User: How does this nanobody sit on its target, a DUF4258 domain-containing protein from unclassified Euryarchaeota?

Target: MLPFDIDEISIDVSKHFRNTWMRKWNWDQFDLREALREAYRVSRLGGMKWEVFVRKHGGKKLVIVYDAQTEEVFVITGAEG

Starting nanobody: QVQLQESGGGLVQAGGSLRLSCAASGTIDRIRIMGWYRQAPGKERELVASITSRGRTEYADSVKGRFTISRDNAKNTVYLQMNSLKPEDTAVYYCAVEVLYLTGLGSTEYYWGQGTQVTVSS

Predicted complex (target, then binder):
Amino acid sequence: MLPFDIDEISIDVSKHFRNTWMRKWNWDQFDLREALREAYRVSRLGGMKWEVFVRKHGGKKLVIVYDAQTEEVFVITGAEG
Amino acid sequence: QVQLQESGGGLVQAGGSLRLSCAASGTIDRIRIMGWYRQAPGKERELVASITSRGRTEYADSVKGRFTISRDNAKNTVYLQMNSLKPEDTAVYYCAVEVLYLTGLGSTEYYWGQGTQVTVSS
């Protein structure tokens, strides 16, 4: 389960994630939120950093920073599989 | 690694207005909270107003309705519009920011400005 309310959270992305992974996957902001909504595995790496595994046209991993105090998520990078 | 440049303080008569500004520069991933604190002689430093990256504000009861905090995220700058100033608003006003660093496991650091004097005469 996601540690945040997917309908209330603010989602932003690094330039790297936008220009590399979102471009490669042809995702806009709606696609990203929906992928996170459908996360099948979530692991805390420590501190504010999490790994989120999603299935959207194949398996993908997102690395995020979740700021619970401001209710913000920042997607840092991704990977296939 | 973060520098804060405060401006806008000074001497003003009661009922007057001042606008404080504070610009943050340096190595900044994200500023999650910006705010203003004040300390009058012989008193503890107290929160005046704060504003989060999403625009949520908090005010001390003593300034509600008179002071307005705002921020310009593109310029990493926070403002405090102080209206209907009273002699009890006299204090050194400090800018503070909490920066979120996205590297490592995610961490926050607080930075403080040097302070700017606001003096309200009757």

Reply: All structures and binding effects here are computed, not measured. Numbering is sequential along each chain, with no antibody scheme.

In the binder's CDR1, R30 forms salt bridges with target D12 and E72 and lies against F74, while R32 pairs with D67 and hydrogen-bonds to Q69. In CDR2, S53 hydrogen-bonds to target E72, and R54 rests on S10 and E72 while bonding to E71's backbone. In CDR3, L100 and L102 cover target M48, V65, F74 and I76, and the backbones of G104 and L105 bond to K49 and M48.

Each trial changes the binder and is compared with the parent, the best design so far.

User: In what direction, if any, would S53→H with R54→Y move binding?

Reply: Downward, by prediction, so the parent stays. No reliable pose emerges. Two rings may fit poorly where serine and arginine meet the target's acidic E71 and E72.

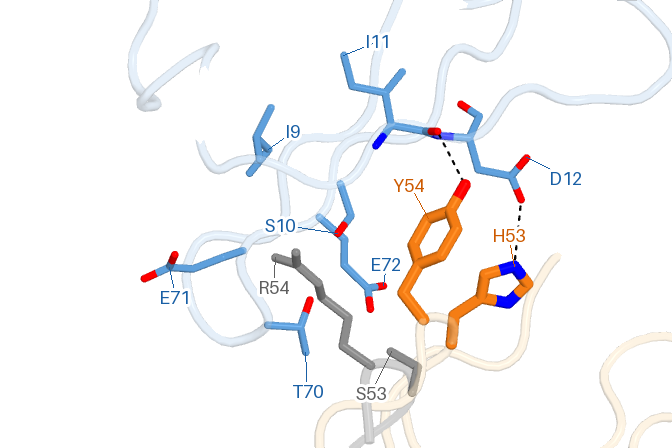
S53→H and R54→Y near target S10, E71 and E72, with old side chains gray, new ones orange and target residues blue. In every panel, a dashed line is a polar contact in that particular model; the text follows the consensus of the predictions, so the two can differ.

User: Can R54→N with L100→F be regarded as beneficial?

Reply: No, it is predicted to be very detrimental, and the placement is uncertain. Asparagine lacks arginine's reach and charge, and phenylalanine may crowd target M48 and F74.

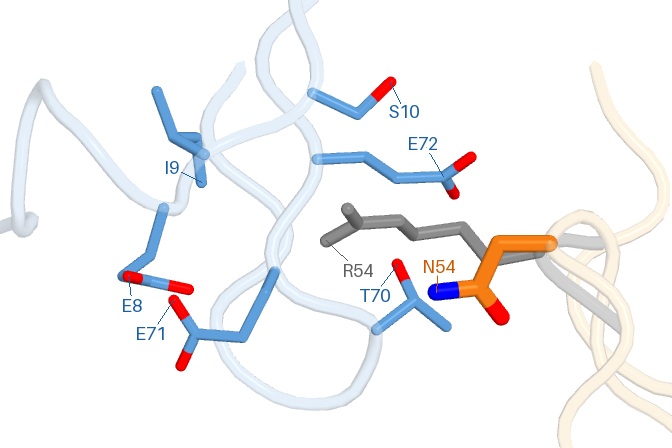
R54→N, overlaid on the parent's pose, near target S10, E71 and E72.

User: Judge the L102→F variant: does binding drop?

Reply: No, predicted binding climbs, making this the parent. F102 keeps leucine's contacts with target V65, F74 and I76 and adds a backbone hydrogen bond to K49. The broader ring probably covers these hydrophobic strand residues more fully.

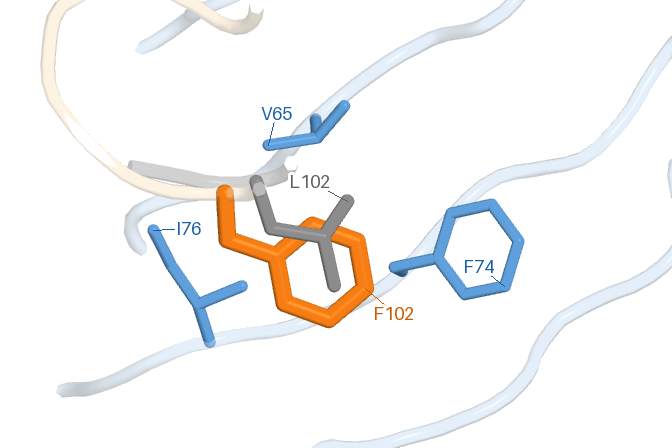
L102→F beside target V65, F74 and I76.

User: If you tried R54→H with L100→A, what would you anticipate?

Reply: A steep predicted decline, without a dependable pose. Histidine is shorter than arginine and mostly neutral, while alanine could leave a gap over target M48 and F74.

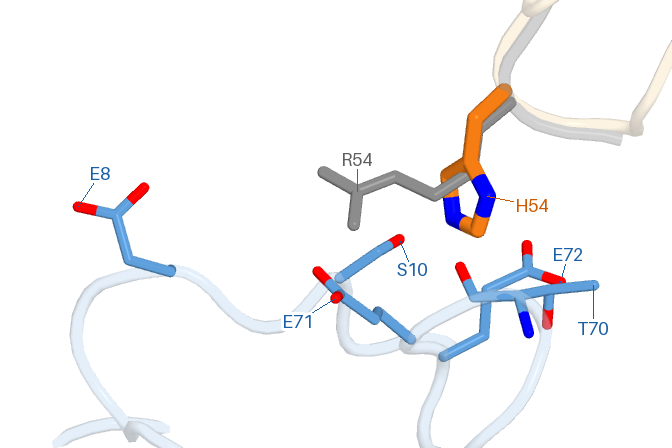
R54→H, overlaid on the parent's pose, near target S10, E71 and E72.

User: Which way would R56→Q with L105→A move binding?

Reply: Sharply downward in the model, which cannot place the binder confidently. In the parent, R56 in CDR2 only grazes target Q69, while L105 lies on G46. Alanine could still bond to M48 through its backbone, so lost packing or charge may be responsible.

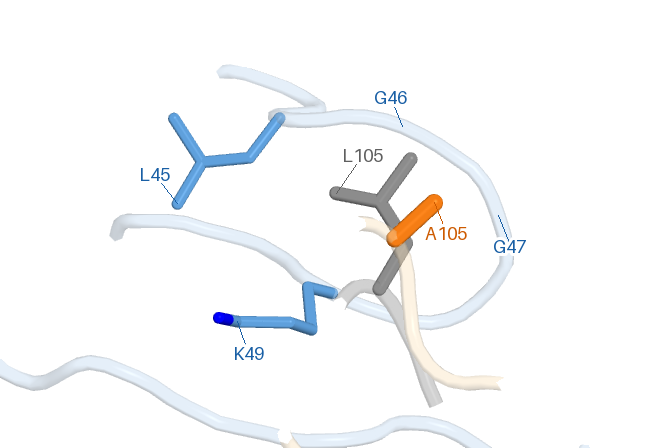
L105→A near target L45, G46, G47 and K49.

User: Is R56→G with F102→I beneficial?

Reply: No, it is expected to be highly detrimental, and the pose is unresolved. Branched isoleucine may not match the ring's fit on target V65, F74 and I76, and glycine may loosen CDR2.

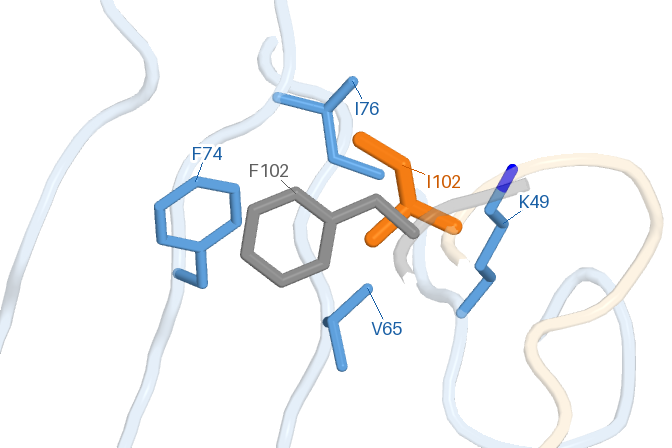
F102→I near target K49, V65, F74 and I76.

User: Judge R30→S with G106→A: does binding drop?

Reply: No, computed binding climbs, and both changes carry forward. S30 gives up the salt bridges to target D12 and E72 but still touches F74. In CDR3, G106 merely brushes M48, whereas alanine's methyl group nestles against M48 and V65. The added packing may outweigh the lost bridges, though neither change is tested alone.

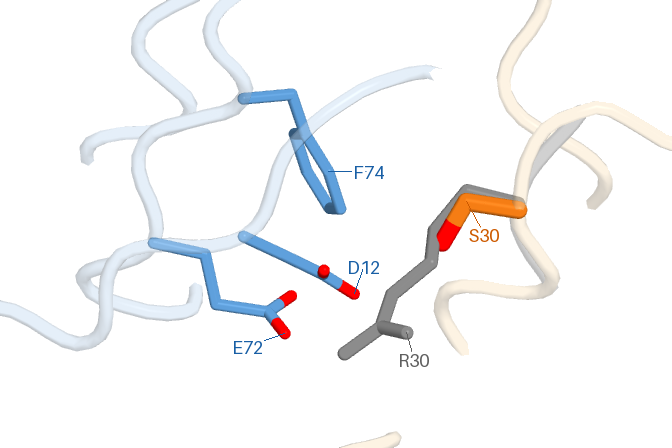
R30→S near target D12, E72 and F74.

User: What would you anticipate from I28→F, I31→V and T103→S?

Reply: A predicted improvement, so all three join the parent. CDR1 positions 28 and 31 make no lasting target contact before or after, and CDR3 position 103 just skims K49 either way. The contacts do not explain the gain.

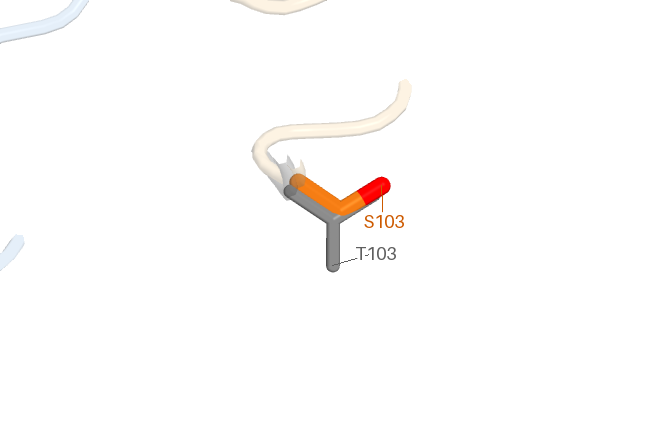
T103→S, with no target residue close enough to draw.

User: In what direction would S30→R, S53→G and F102→S move binding?

Reply: Far downward, as modelled. R30 regains its salt bridges, G53 bonds to target E72 through its backbone, and binder I33 and T52 reach T70. But S102 loses V65 and F74, keeping I76 and the K49 bond. Binder L105 loses its backbone bond to M48, A106 its packing there, and R54 a salt bridge the parent makes with E71. Stripping the ring plausibly unseats CDR3.

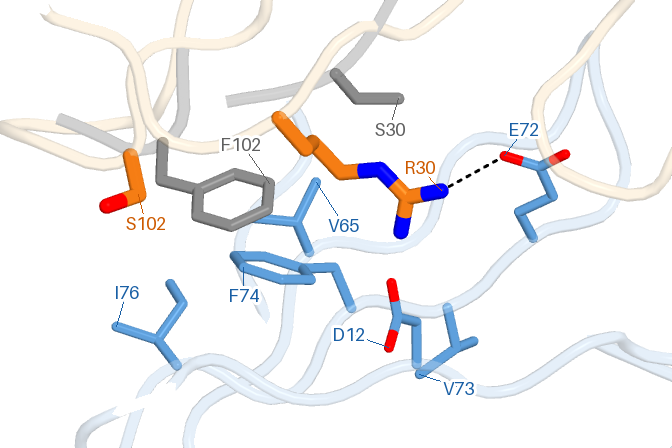
F102→S and S30→R near target D12, V65, E72, F74 and I76.

User: Can R54→N alone be regarded as beneficial?

Reply: No, the prediction is that it is detrimental. The parent's R54 bonds to the backbones of target E8 and E71, lies along S10 and E72, and pairs with E71's charge. N54 manages only a bond to T70's backbone. This isolated change suggests that the acidic site rewards a long, positive side chain.

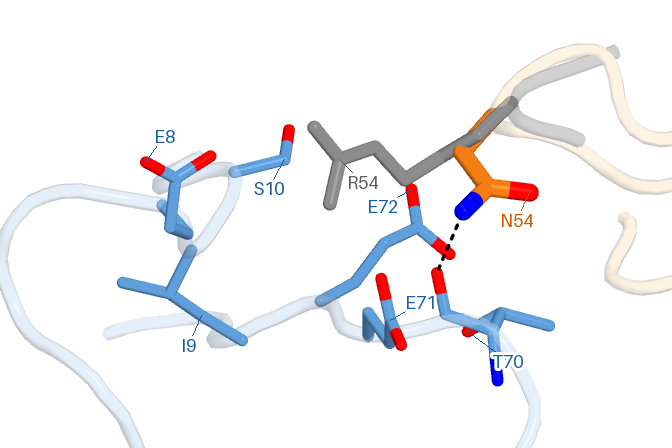
R54→N near target E8, S10, T70, E71 and E72.

User: Judge R54→Y with L100→N: does binding drop?

Reply: Yes, predicted binding drops heavily, and no trustworthy pose remains. Tyrosine cannot form arginine's salt bridge, and asparagine is a polar substitute for leucine on hydrophobic target M48 and F74.

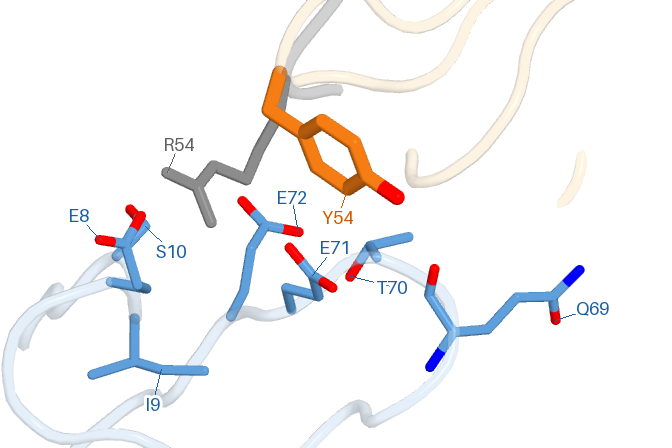
R54→Y, overlaid on the parent's pose, near target E8, S10, E71 and E72.

User: What would you anticipate from R32→V, L100→M and G104→P?

Reply: A large computed decline, with the binder's position in doubt. Valine cannot replace R32's bonds to target D67 and Q69. Proline lacks a backbone NH and may distort the loop where G104 bonds to K49. Methionine is the mildest swap, but its effect cannot be separated.

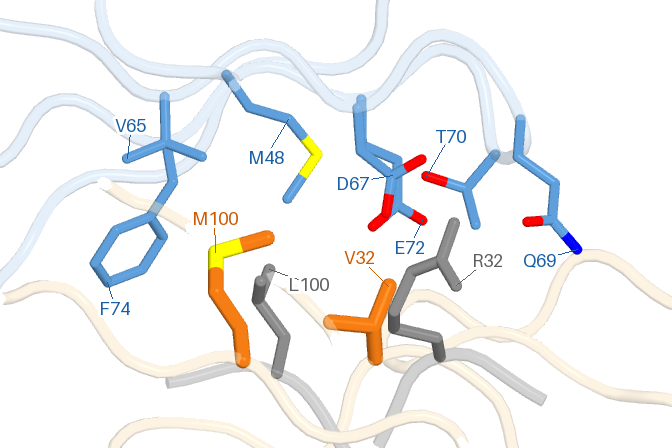
L100→M and R32→V near target M48, D67, Q69 and F74.

User: Which way would R54→L with L100→Q move binding?

Reply: Steeply downward, by prediction, with no settled pose. Both swaps look mismatched: a hydrocarbon faces the target's acidic E71, and a polar amide faces M48 and F74.

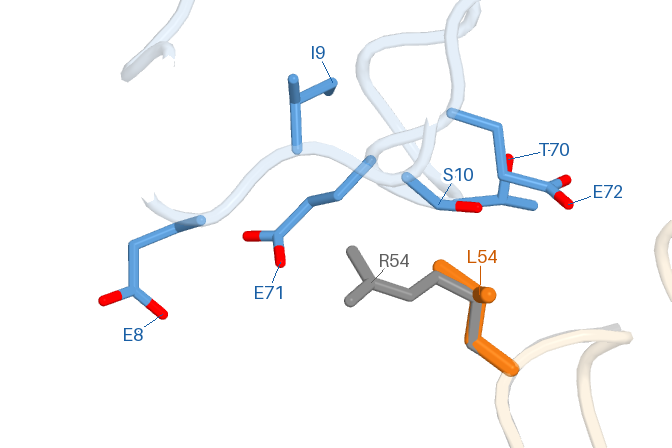
R54→L, overlaid on the parent's pose, near target E8, S10, E71 and E72.

User: Is I33→F with L100→K beneficial?

Reply: No, it is modelled as very detrimental, and the docking is unreliable. I33 in CDR1 hardly reaches target Q69, but a ring there might disturb the loop. Lysine would bring a charge onto M48 and F74, which is probably costly.

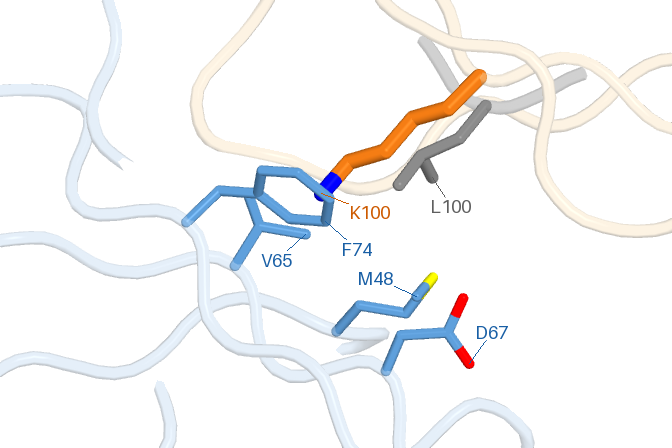
L100→K, overlaid on the parent's pose, near target M48, V65, D67 and F74.

User: Judge R54→S, R56→D and S103→G: does binding drop?

Reply: Yes, expected binding falls a long way. S54 trades arginine's network for a bond to target T70's backbone. Position 56 has no steady contact in either form, and 103 still only grazes K49. Replacing two positive charges with a neutral and a negative one likely suits this acidic region badly.

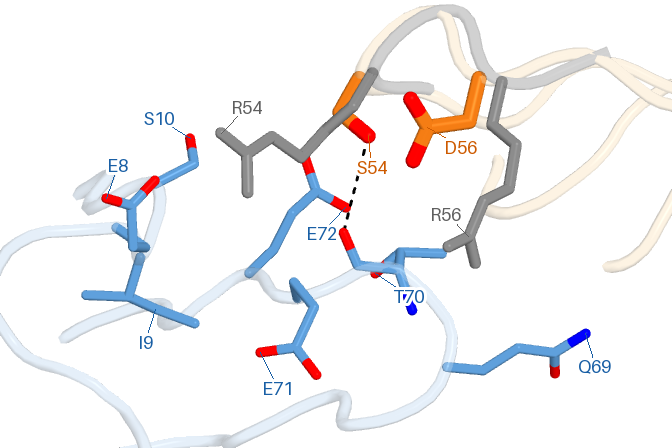
R54→S and R56→D near target E8, Q69, T70, E71 and E72.

User: What would you anticipate from E98→D with Y110→E?

Reply: A predicted improvement, and both changes are kept. Neither CDR3 position holds a target contact before or after, but binder T108 now settles against M48. A small shift in the loop could account for that.

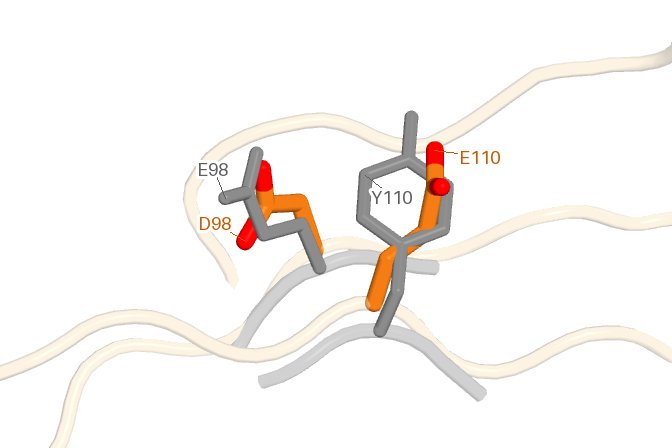
E98→D and Y110→E, with no target residue close enough to draw.

User: Which design comes out best?

Reply: That last variant, which is predicted to bind far better than the start and has a confidently modelled interface. It carries I28→F, R30→S, I31→V, E98→D, L102→F, T103→S, G106→A and Y110→E.

Final nanobody: QVQLQESGGGLVQAGGSLRLSCAASGTFDSVRIMGWYRQAPGKERELVASITSRGRTEYADSVKGRFTISRDNAKNTVYLQMNSLKPEDTAVYYCAVDVLYFSGLASTEEYWGQGTQVTVSS

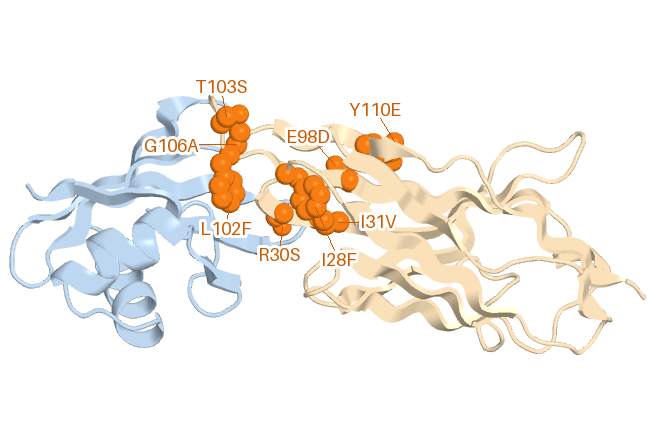
The final complex, with the target pale blue, the binder pale orange and changed side chains as orange spheres.

User: What does this target want from a binder?

Reply: The predictions favor hydrophobic CDR3 side chains over target M48, V65, F74 and I76: phenylalanine at binder position 102, leucine at 100 and alanine at 106. G104 and L105 secure that loop with backbone bonds to K49 and M48. For the target's acidic residues, they favor binder R54 against E71, R32 against D67 and S53 bonding to E72. The salt bridges from position 30 appear dispensable.

They argue against shortening or neutralizing R54 and, less directly, against serine or isoleucine at 102, alanine at 105 and proline at 104. Every variant that replaces L100 fares much worse, though always alongside other changes. The firmest lessons, each isolated by a single change, are F102 on the hydrophobic patch and R54 at the acidic site.